Side-chain replacements in a minibinder against a eukaryotic RNA helicase

Target (RNA helicase, possibly a single domain): MMMVFSVAPMEVYVDDEAKLTLHGLQQHYVNLKENEKNKKLFELLDVLEFNQVVIFVKSVQRCVALAQLLTEQNFPAIGIHRGMNQDERLNRYQQFKDFQKRILVATNLFGRGMDIERVNIVFNYDMPEDSDTYLHRVARAGRFGTKGLAITFVSDENDAKILNEVQDRFDVNISELPEEIDLSTYIEGR

Starting minibinder (65 residues): MEEGLSPEALAFLRNYRRLRALARTPEERAVLVARLRKYFRWSEELLRRTGTPFAPPSRYEALLR

Predicted starting complex, target first:
Amino acid sequence: MMMVFSVAPMEVYVDDEAKLTLHGLQQHYVNLKENEKNKKLFELLDVLEFNQVVIFVKSVQRCVALAQLLTEQNFPAIGIHRGMNQDERLNRYQQFKDFQKRILVATNLFGRGMDIERVNIVFNYDMPEDSDTYLHRVARAGRFGTKGLAITFVSDENDAKILNEVQDRFDVNISELPEEIDLSTYIEGR
Amino acid sequence: MEEGLSPEALAFLRNYRRLRALARTPEERAVLVARLRKYFRWSEELLRRTGTPFAPPSRYEALLR
């Protein structure tokens, strides 16, 4: 019977598909203190090239606050979080899809009737809870035919543990973001 | 000069002027300008498609001084 044979091979195939997904991405982390996250985020948004970006946060309150702060800094941002009703989420997502907002700040929305289409860059502003959540978030990176970029902020020892769990489970190396990002030197004067 | 801009574009200009007034160094000023120039390119595309850009089109760059 094929099913008796397949339990261990199927687990290998599922993780192998995740490994292929993650190996196709550029993945970096930034060590920083909680109070350094906003300045670093603004710097990265200024220097990176993208058409669309998603920034994942861990709470509704952080989603509202960060989206507001980005807007106050003249970034074209909009927030979508799990506390919104479906009509409001779809309305705001439409603004993102139409490029009226190019930066989406979101809590995890997986399994809530909304699938976020692929984007150029995914930020884990807050570290995801576990390696499954990491995969679901960063799998949003990479438009058809292009590599994606995932940047994760690591601010404490628990964050570092989860990062190591991701690396161990998926056999990937998530390196520290280099100080000299090639994109920043090429975009000057546009 | 600001005629024909959407409410969103007008709010964007007001916010830029506020941030510009708070900038204390040429470097801080340059960051604000560079941020806007990054978005000018696709704001013009959005203007052509919809008539309602998020940021002012590049033809309004003089308003950002």
């Amino acid at each position: 019977m094929m099913m008796v044979f397949s339990v261990a091979p199927m687990e290998v195939y599922v993780d192998d598909e995740a490994k292929l997904t993650l190996h196709g991405l550029q993945q970096h982390y930034v060590n920083l203190k909680e109070n350094e996250k906003n300045k670093k985020l603004f710097e990265l948004l200024d220097v990176l090239e993208f058409n669309q970006v998603v920034i994942f946060v861990k709470s509704v309150q952080r989603c509202v606050a960060l989206a507001q702060l980005l807007t106050e800094q003249n970034f074209p941002a909009i927030g979508i979080h799990r506390g919104m009703n479906q009509d409001e989420r779809l309305n705001r997502y439409q603004q993102f899809k139409d490029f009226q907002k190019r930066i989406l700040v979101a809590t995890n929305l997986f399994g809530r009737g909304m699938d976020i289409e692929r984007v150029n860059i995914v930020f884990n502003y807050d570290m995801p809870e576990d390696s499954d959540t990491y995969l679901h978030r960063v799998a949003r990176a990479g438009r058809f035919g292009t590599k994606g970029l995932a940047i994760t902020f690591v601010s404490d020892e628990n964050d570092a543990k989860i990062l190591n769990e991701v690396q161990d489970r998926f056999d990937v190396n998530i390196s520290e973001l280099p100080e000299e990002i090639d994109l920043s030197t090429y975009i000057e004067g546009r | 000069m600001e005629e024909g801009l959407s409410p969103e574009a007008l709010a964007f200009l007001r916010n830029y002027r506020r941030l510009r007034a708070l900038a204390r160094t040429p470097e801080e000023r340059a960051v604000l300008v560079a941020r806007l120039r990054k978005y000018f390119r696709w704001s013009e595309e959005l203007l052509r498609r919809t008539g309602t850009p998020f940021a002012p089109p590049s033809r309004y760059e003089a308003l950002l001084r």

The site on the target comprised helical residues, among them L45, D46 and T71 to Q73, and loop residues, among them L48 to F50, N74 to P76 and F99 to R102. In the starting design, binder helix 1 lay against target T71 to N74, while helix 2 met the surface around target D46, F50, F75 and R102. All structures and effects on binding described here were computed rather than measured, and are presumably reasonable estimates.

The first candidate carried L19→P in binder helix 1, where the leucine had rested against target Q73 and N74. With this replacement present, the binder's hold on the target was predicted to loosen greatly. No reliable bound arrangement emerged. Proline lacks a backbone amide hydrogen and restricts backbone geometry, so it probably distorted the helix that presented the neighbouring binder residues N15 and R18.

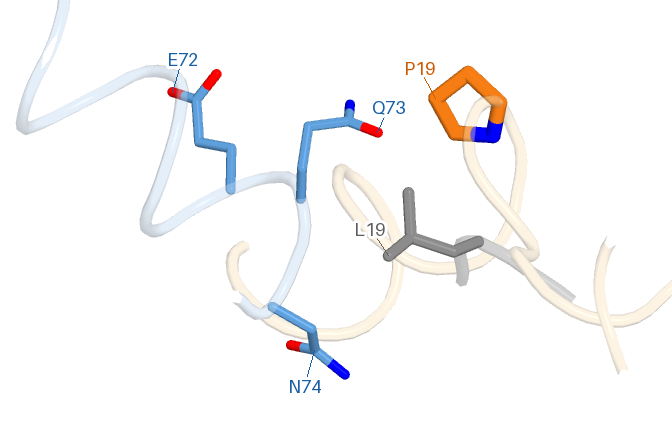
Binder L19→P laid onto the earlier design's pose, with the old side chain in gray, the new one in orange and target E72, Q73 and N74 in blue. These views use one predicted model apiece and draw its polar contacts as dashes; a bond that most other predictions lack is treated as absent in the text.

The replacement N15→Q lengthened a helix 1 residue that had hydrogen-bonded to the backbone of target T71 and E72, and had both bonded to and lain against target N74. Once it was adopted, the modelled binder bound far more loosely. The candidate could not be placed on the target with confidence. Glutamine retains the amide but adds a methylene group, which suggested that these hydrogen bonds depended on an exact reach.

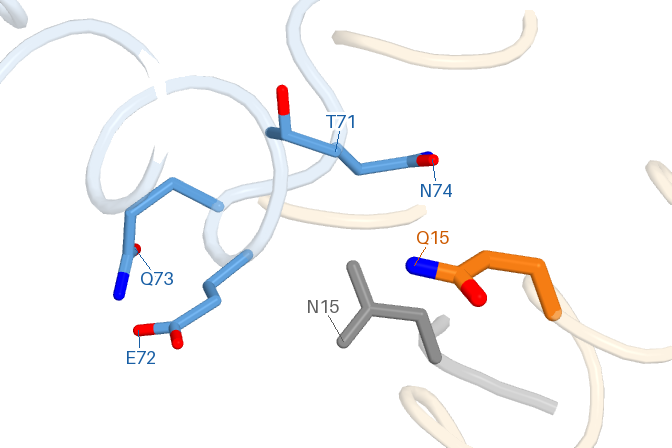
Binder N15→Q beside target T71, E72, Q73 and N74.

In binder helix 2, K38→Y replaced a lysine that had hydrogen-bonded to the backbone of target L45 and L48 and leaned on target F50. According to the prediction, this candidate bound worse than the running best. The binder shifted on the target, and the tyrosine lay against target R102. A lysine ammonium group can serve several backbone carbonyls at once, and the ring contact probably did not make up for that loss.

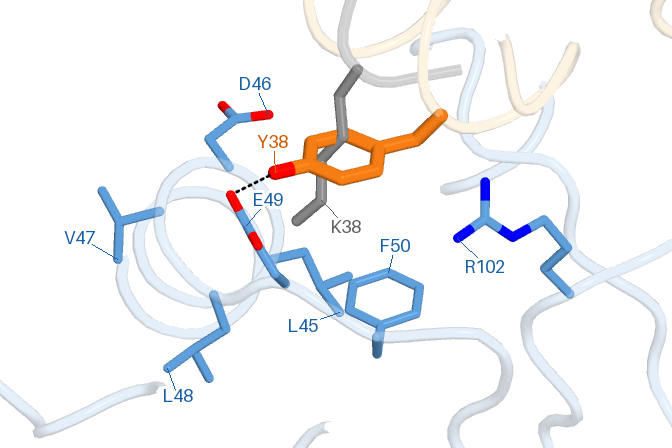
Binder K38→Y with target L45 to F50 and R102.

The replacement R35→Q altered a helix 2 arginine that had formed a salt bridge with target D46, bonded to the backbone of target Q73 and packed against target F75. With glutamine there, the predicted hold weakened sharply. No dependable pose was obtained. Being shorter and neutral, glutamine could not supply the salt bridge and was unlikely to span the same target residues.

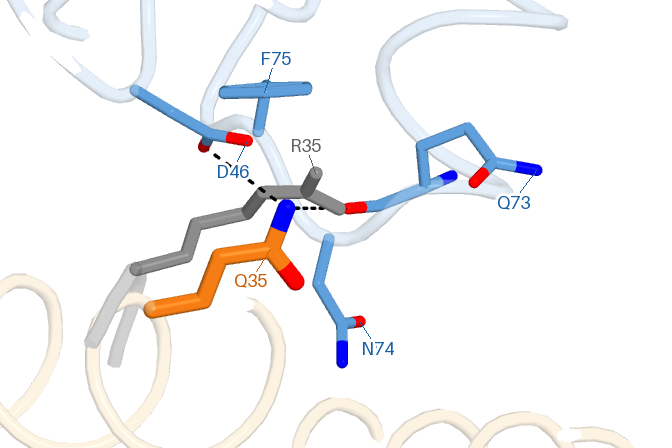
Binder R35→Q near target D46, Q73, N74 and F75.

Another candidate carried N15→T, again at the binder asparagine that had engaged target T71, E72 and N74. Once this change was made, computed binding was much looser. The model did not settle on a credible complex. Threonine is shorter, branched near the backbone and without a side-chain amide. Taken with the glutamine result, this implied that polarity alone was insufficient and that the particular geometry of asparagine mattered.

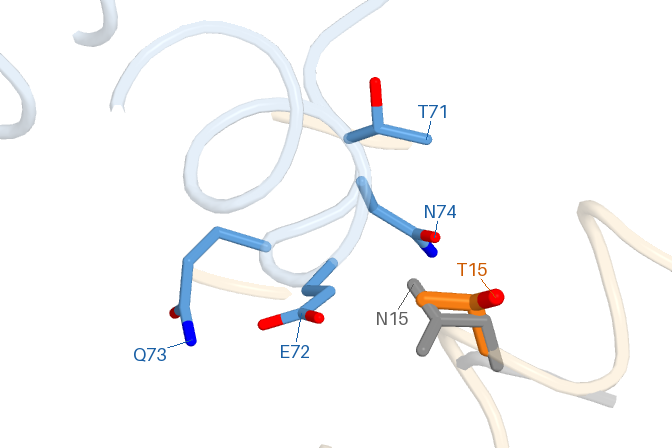
Binder N15→T laid onto the earlier design's pose, with target T71 to N74.

The replacement R35→F put a phenyl ring in place of the binder arginine that had contacted target D46, Q73 and F75. The prediction ranked its binding far below that of the running best. Its position on the target was uncertain. Phenylalanine could in principle pack with target F75, but it offers neither charge nor a side-chain hydrogen-bond donor, which probably accounted for the loss.

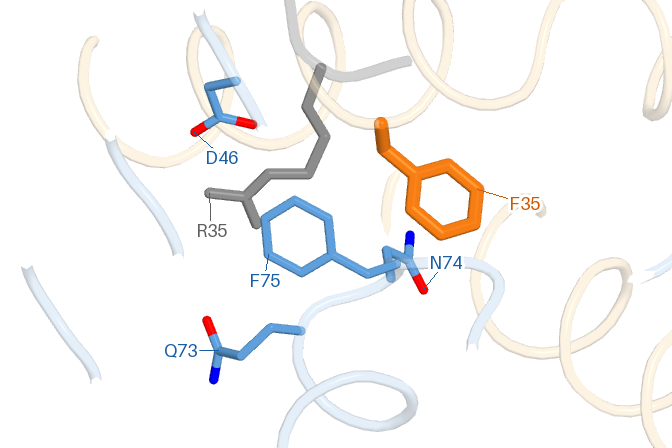
Binder R35→F laid onto the earlier design's pose, with target D46 and Q73 to F75.

In the K38→W candidate, tryptophan replaced the binder lysine that had met the backbone of target L45 and L48 as well as target F50. With it in place, the hold was expected to loosen. The indole lay against target F50, P76 and R102, but the backbone hydrogen bonds were gone. As with tyrosine, aromatic packing appeared to be a poor exchange for the polar contacts of lysine.

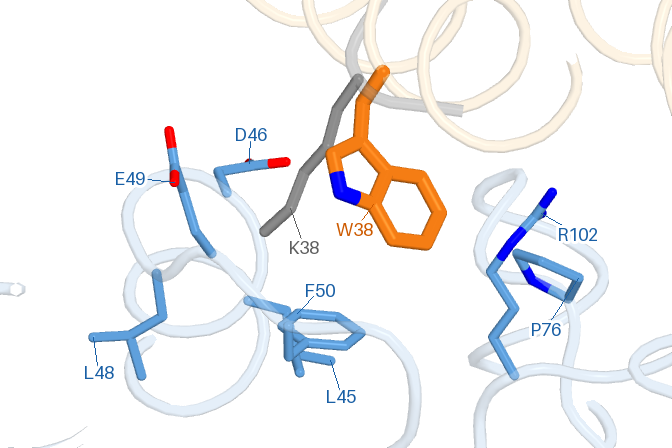
Binder K38→W among target L45, D46, L48, E49, F50, P76 and R102.

The replacement R35→Y introduced a hydroxyl-bearing ring where the binder arginine had linked target D46, Q73 and F75. Once it was adopted, the binder was predicted to bind far more loosely. No trustworthy placement was found. A hydroxyl can donate a hydrogen bond, but on a rigid, neutral ring it apparently could not stand in for a flexible side chain ending in guanidinium.

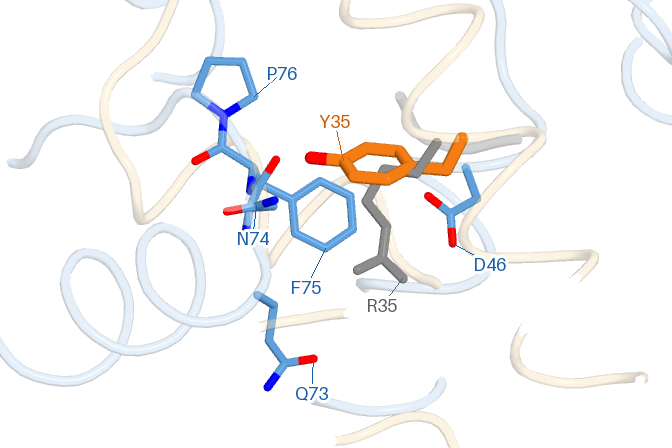
Binder R35→Y laid onto the earlier design's pose, with target D46 and Q73 to P76.

The candidate with L19→Q had a polar side chain where the helix 1 leucine had touched target Q73 and N74. According to the prediction, it bound about as well as the running best, which remained the starting design. The glutamine hydrogen-bonded to the backbone of target E72, while binder R18 lost its own bond to that backbone and binder Y39 lost its packing against target P76. Gains and losses may have cancelled. This tolerance supported backbone distortion as the explanation for the proline result.

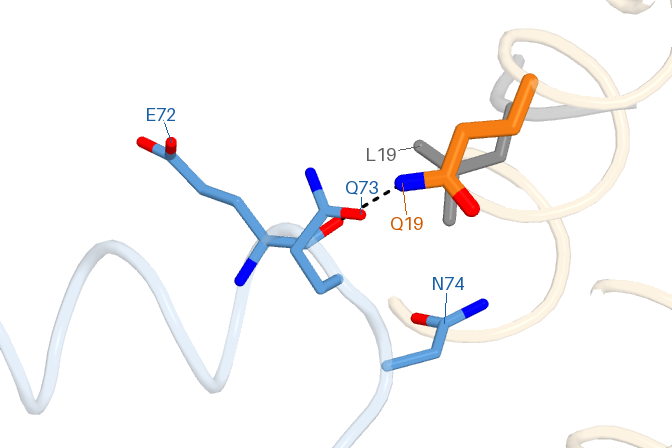
Binder L19→Q beside target E72, Q73 and N74.

The replacement L13→V shortened a helix 1 residue that had made no persistent contact with the target. With valine present, the predicted hold tightened, and this candidate became the running best. The valine likewise had no regular partner on the target. Binder F12 gained packing against target F75, whereas binder K38 lost its bond to the target L48 backbone and binder Y39 came away from target P76. A small adjustment in how helix 1 sat was possible, but the contacts did not clearly explain the gain.

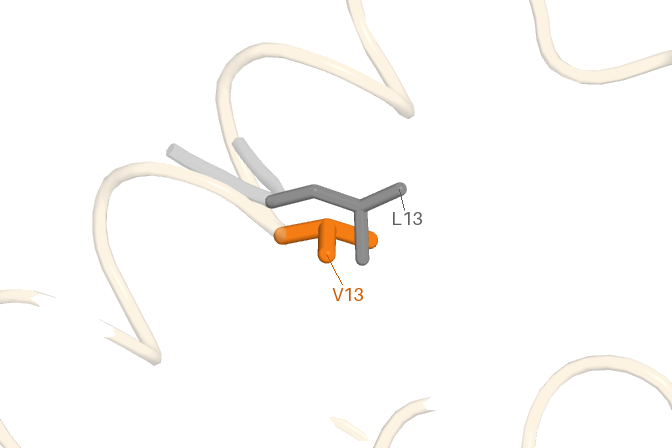
Binder L13→V, with no target residue close enough to be drawn.

On the V13 background, Y39→H changed a helix 2 tyrosine that no longer touched the target consistently. Once histidine was adopted, modelled binding was far looser. The histidine packed against target F50 and P76, and binder K38 gained bonds to the backbone of target D46 and L48, while binder F12 lost target F75. These contacts gave no clear reason for so large a drop.

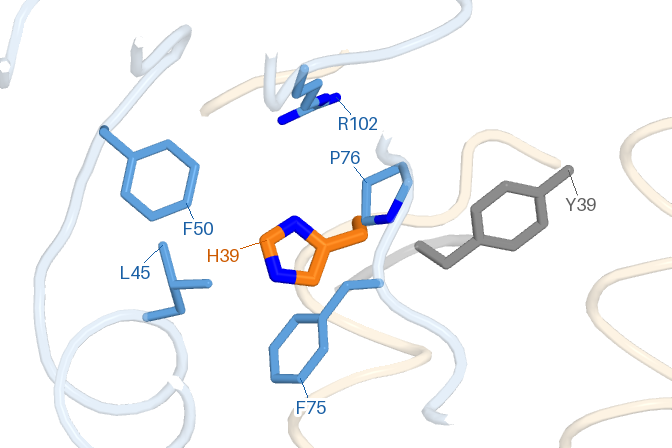
Binder Y39→H with target L45, F50, F75, P76 and R102.

The replacement L36→F enlarged a helix 2 residue that had only grazed target N74. In the prediction, it bound much like the running best, and it was not carried forward. The phenylalanine also only brushed N74, but the pose shifted. Binder K38 gained contacts with target D46, L48 and F50, while binder F12 lost target F75 and P76 and binder W42 lost target F50. The larger ring seemed to redistribute contacts without net benefit.

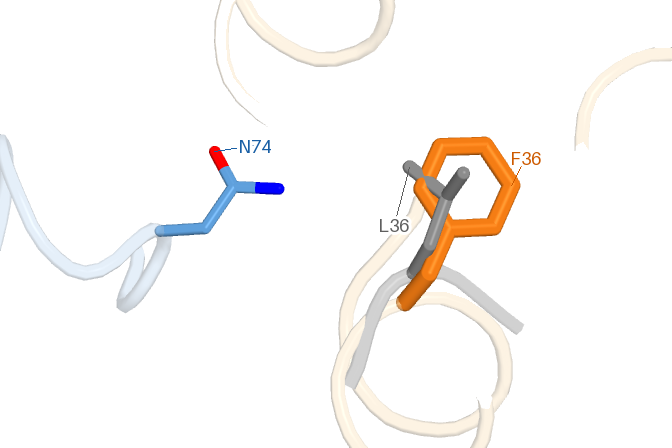
Binder L36→F near target N74.

The R35→K candidate kept a positive charge where the binder arginine had paired with target D46, bonded to the target Q73 backbone and packed against D46 and F75. With lysine present, the computed hold loosened greatly. The salt bridge and backbone bond both persisted, and the lysine lay against target N74 and F75, but packing on D46 was lost, as was that of binder F12 on target F75 and P76. Charge alone thus appeared insufficient, and the broad, flat guanidinium may have helped to seat the binder.

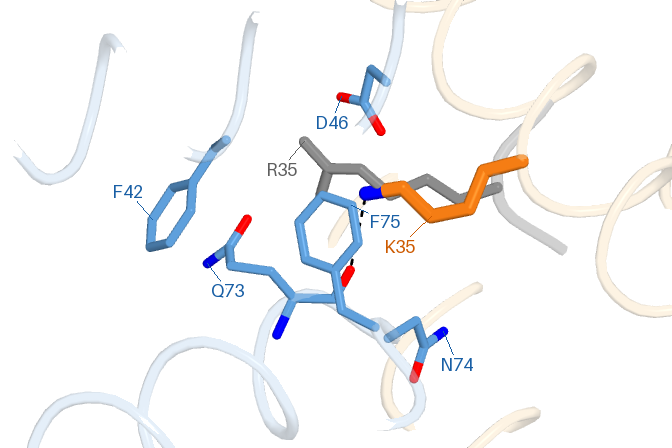
Binder R35→K with target F42, D46, Q73, N74 and F75.

In binder helix 3, R59→V replaced an arginine that had no lasting contact with the target. Once it was adopted, the binder was predicted to bind far more tightly, and the candidate carrying V13 and V59 became the running best. The valine did not engage the target steadily either. Binder K38 gained bonds to the backbone of target D46 and L48, binder N15 exchanged its backbone bond to target E72 for packing, and binder F12 lost target F75 and P76. The effect was presumably indirect, perhaps through the binder's own fold. The K38 bonds alone could not explain it, since they had also appeared with Y39→H and L36→F.

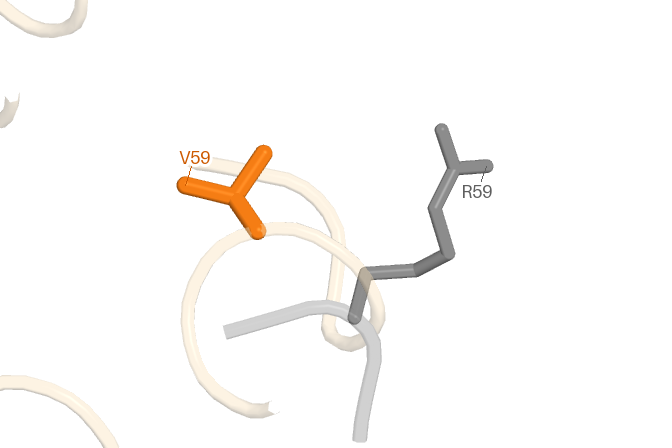
Binder R59→V, with the old binder laid onto the new pose and no target residue close enough to be drawn.

The replacement Y39→H was then made alongside V13 and V59, a background in which the binder tyrosine rested on target N74 and P76. According to the prediction, this candidate bound better than the running best, and it took that place. The histidine made only glancing contact with N74 and P76, so direct contacts did not account for the improvement. The same replacement had been strongly unfavorable with binder R59 present, which suggested that its effect depended on how the surrounding helices were arranged.

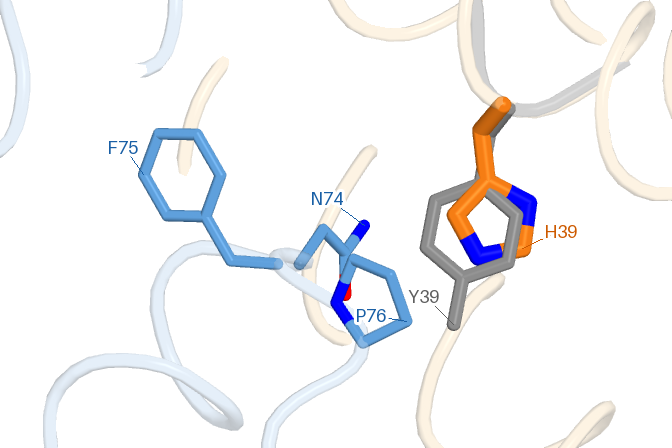
Binder Y39→H beside target N74, F75 and P76.

The F40→P candidate altered a helix 2 phenylalanine that had no consistent partner on the target. With proline present, the hold was predicted to slacken severely, and the running best was kept. No bound pose could be assigned with confidence. Proline probably disrupted the helix carrying binder R35, K38 and W42, and removal of the ring may also have weakened packing within the binder.

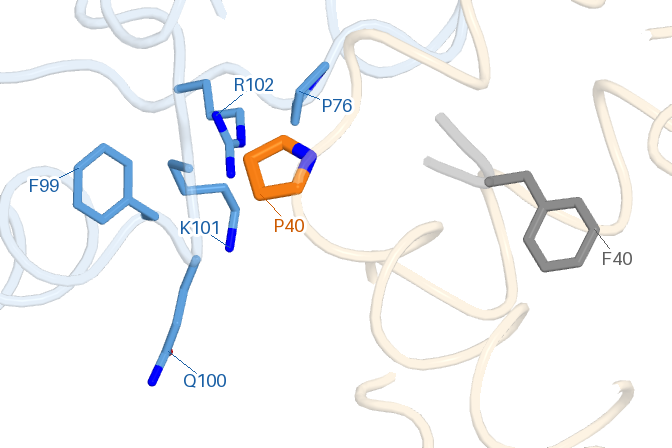
Binder F40→P laid onto the earlier design's pose, with target P76 and F99 to R102.

The best design overall combined L13→V, Y39→H and R59→V. It was predicted to bind far better than the starting design, and its interface was modelled with confidence.

Final minibinder: MEEGLSPEALAFVRNYRRLRALARTPEERAVLVARLRKHFRWSEELLRRTGTPFAPPSVYEALLR

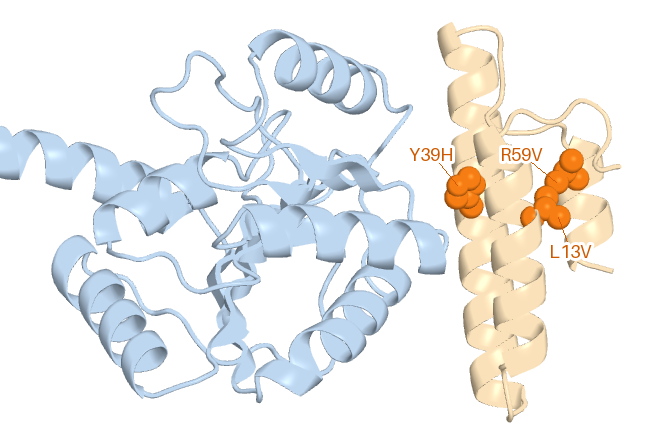
The whole final complex, with the target in pale blue, the binder in pale orange and the side chains that differ from the start as orange spheres.

Taken together, the predictions favored a binder that met the target's exposed backbone with precisely fitting polar side chains. In helix 1, this meant asparagine at position 15, bonding to target N74 and the T71 backbone. In helix 2, it meant arginine at position 35, spanning target D46, Q73 and F75, and lysine at position 38, bonding to the backbone of target L45, D46 and L48. Binder position 19 accepted either leucine or glutamine.

Around these residues in the final model, binder F12 lay against target N74, binder R18 bonded to the target E72 backbone, binder W42 covered target F50, P76 and R102, and binder R49 rested on target F99. Binder E8, R41 and E45 formed salt bridges with target K101, E49 and R102, respectively. These contacts suggested a role for aromatic packing and complementary charge, although none of these binder positions was varied.

The predictions also favored valine at binder positions 13 and 59, outside the direct interface, and histidine at position 39 only when V59 was present. They disfavored proline within either contact helix, aromatic rings at positions 35 and 38, and even the conservative replacements N15→Q and R35→K.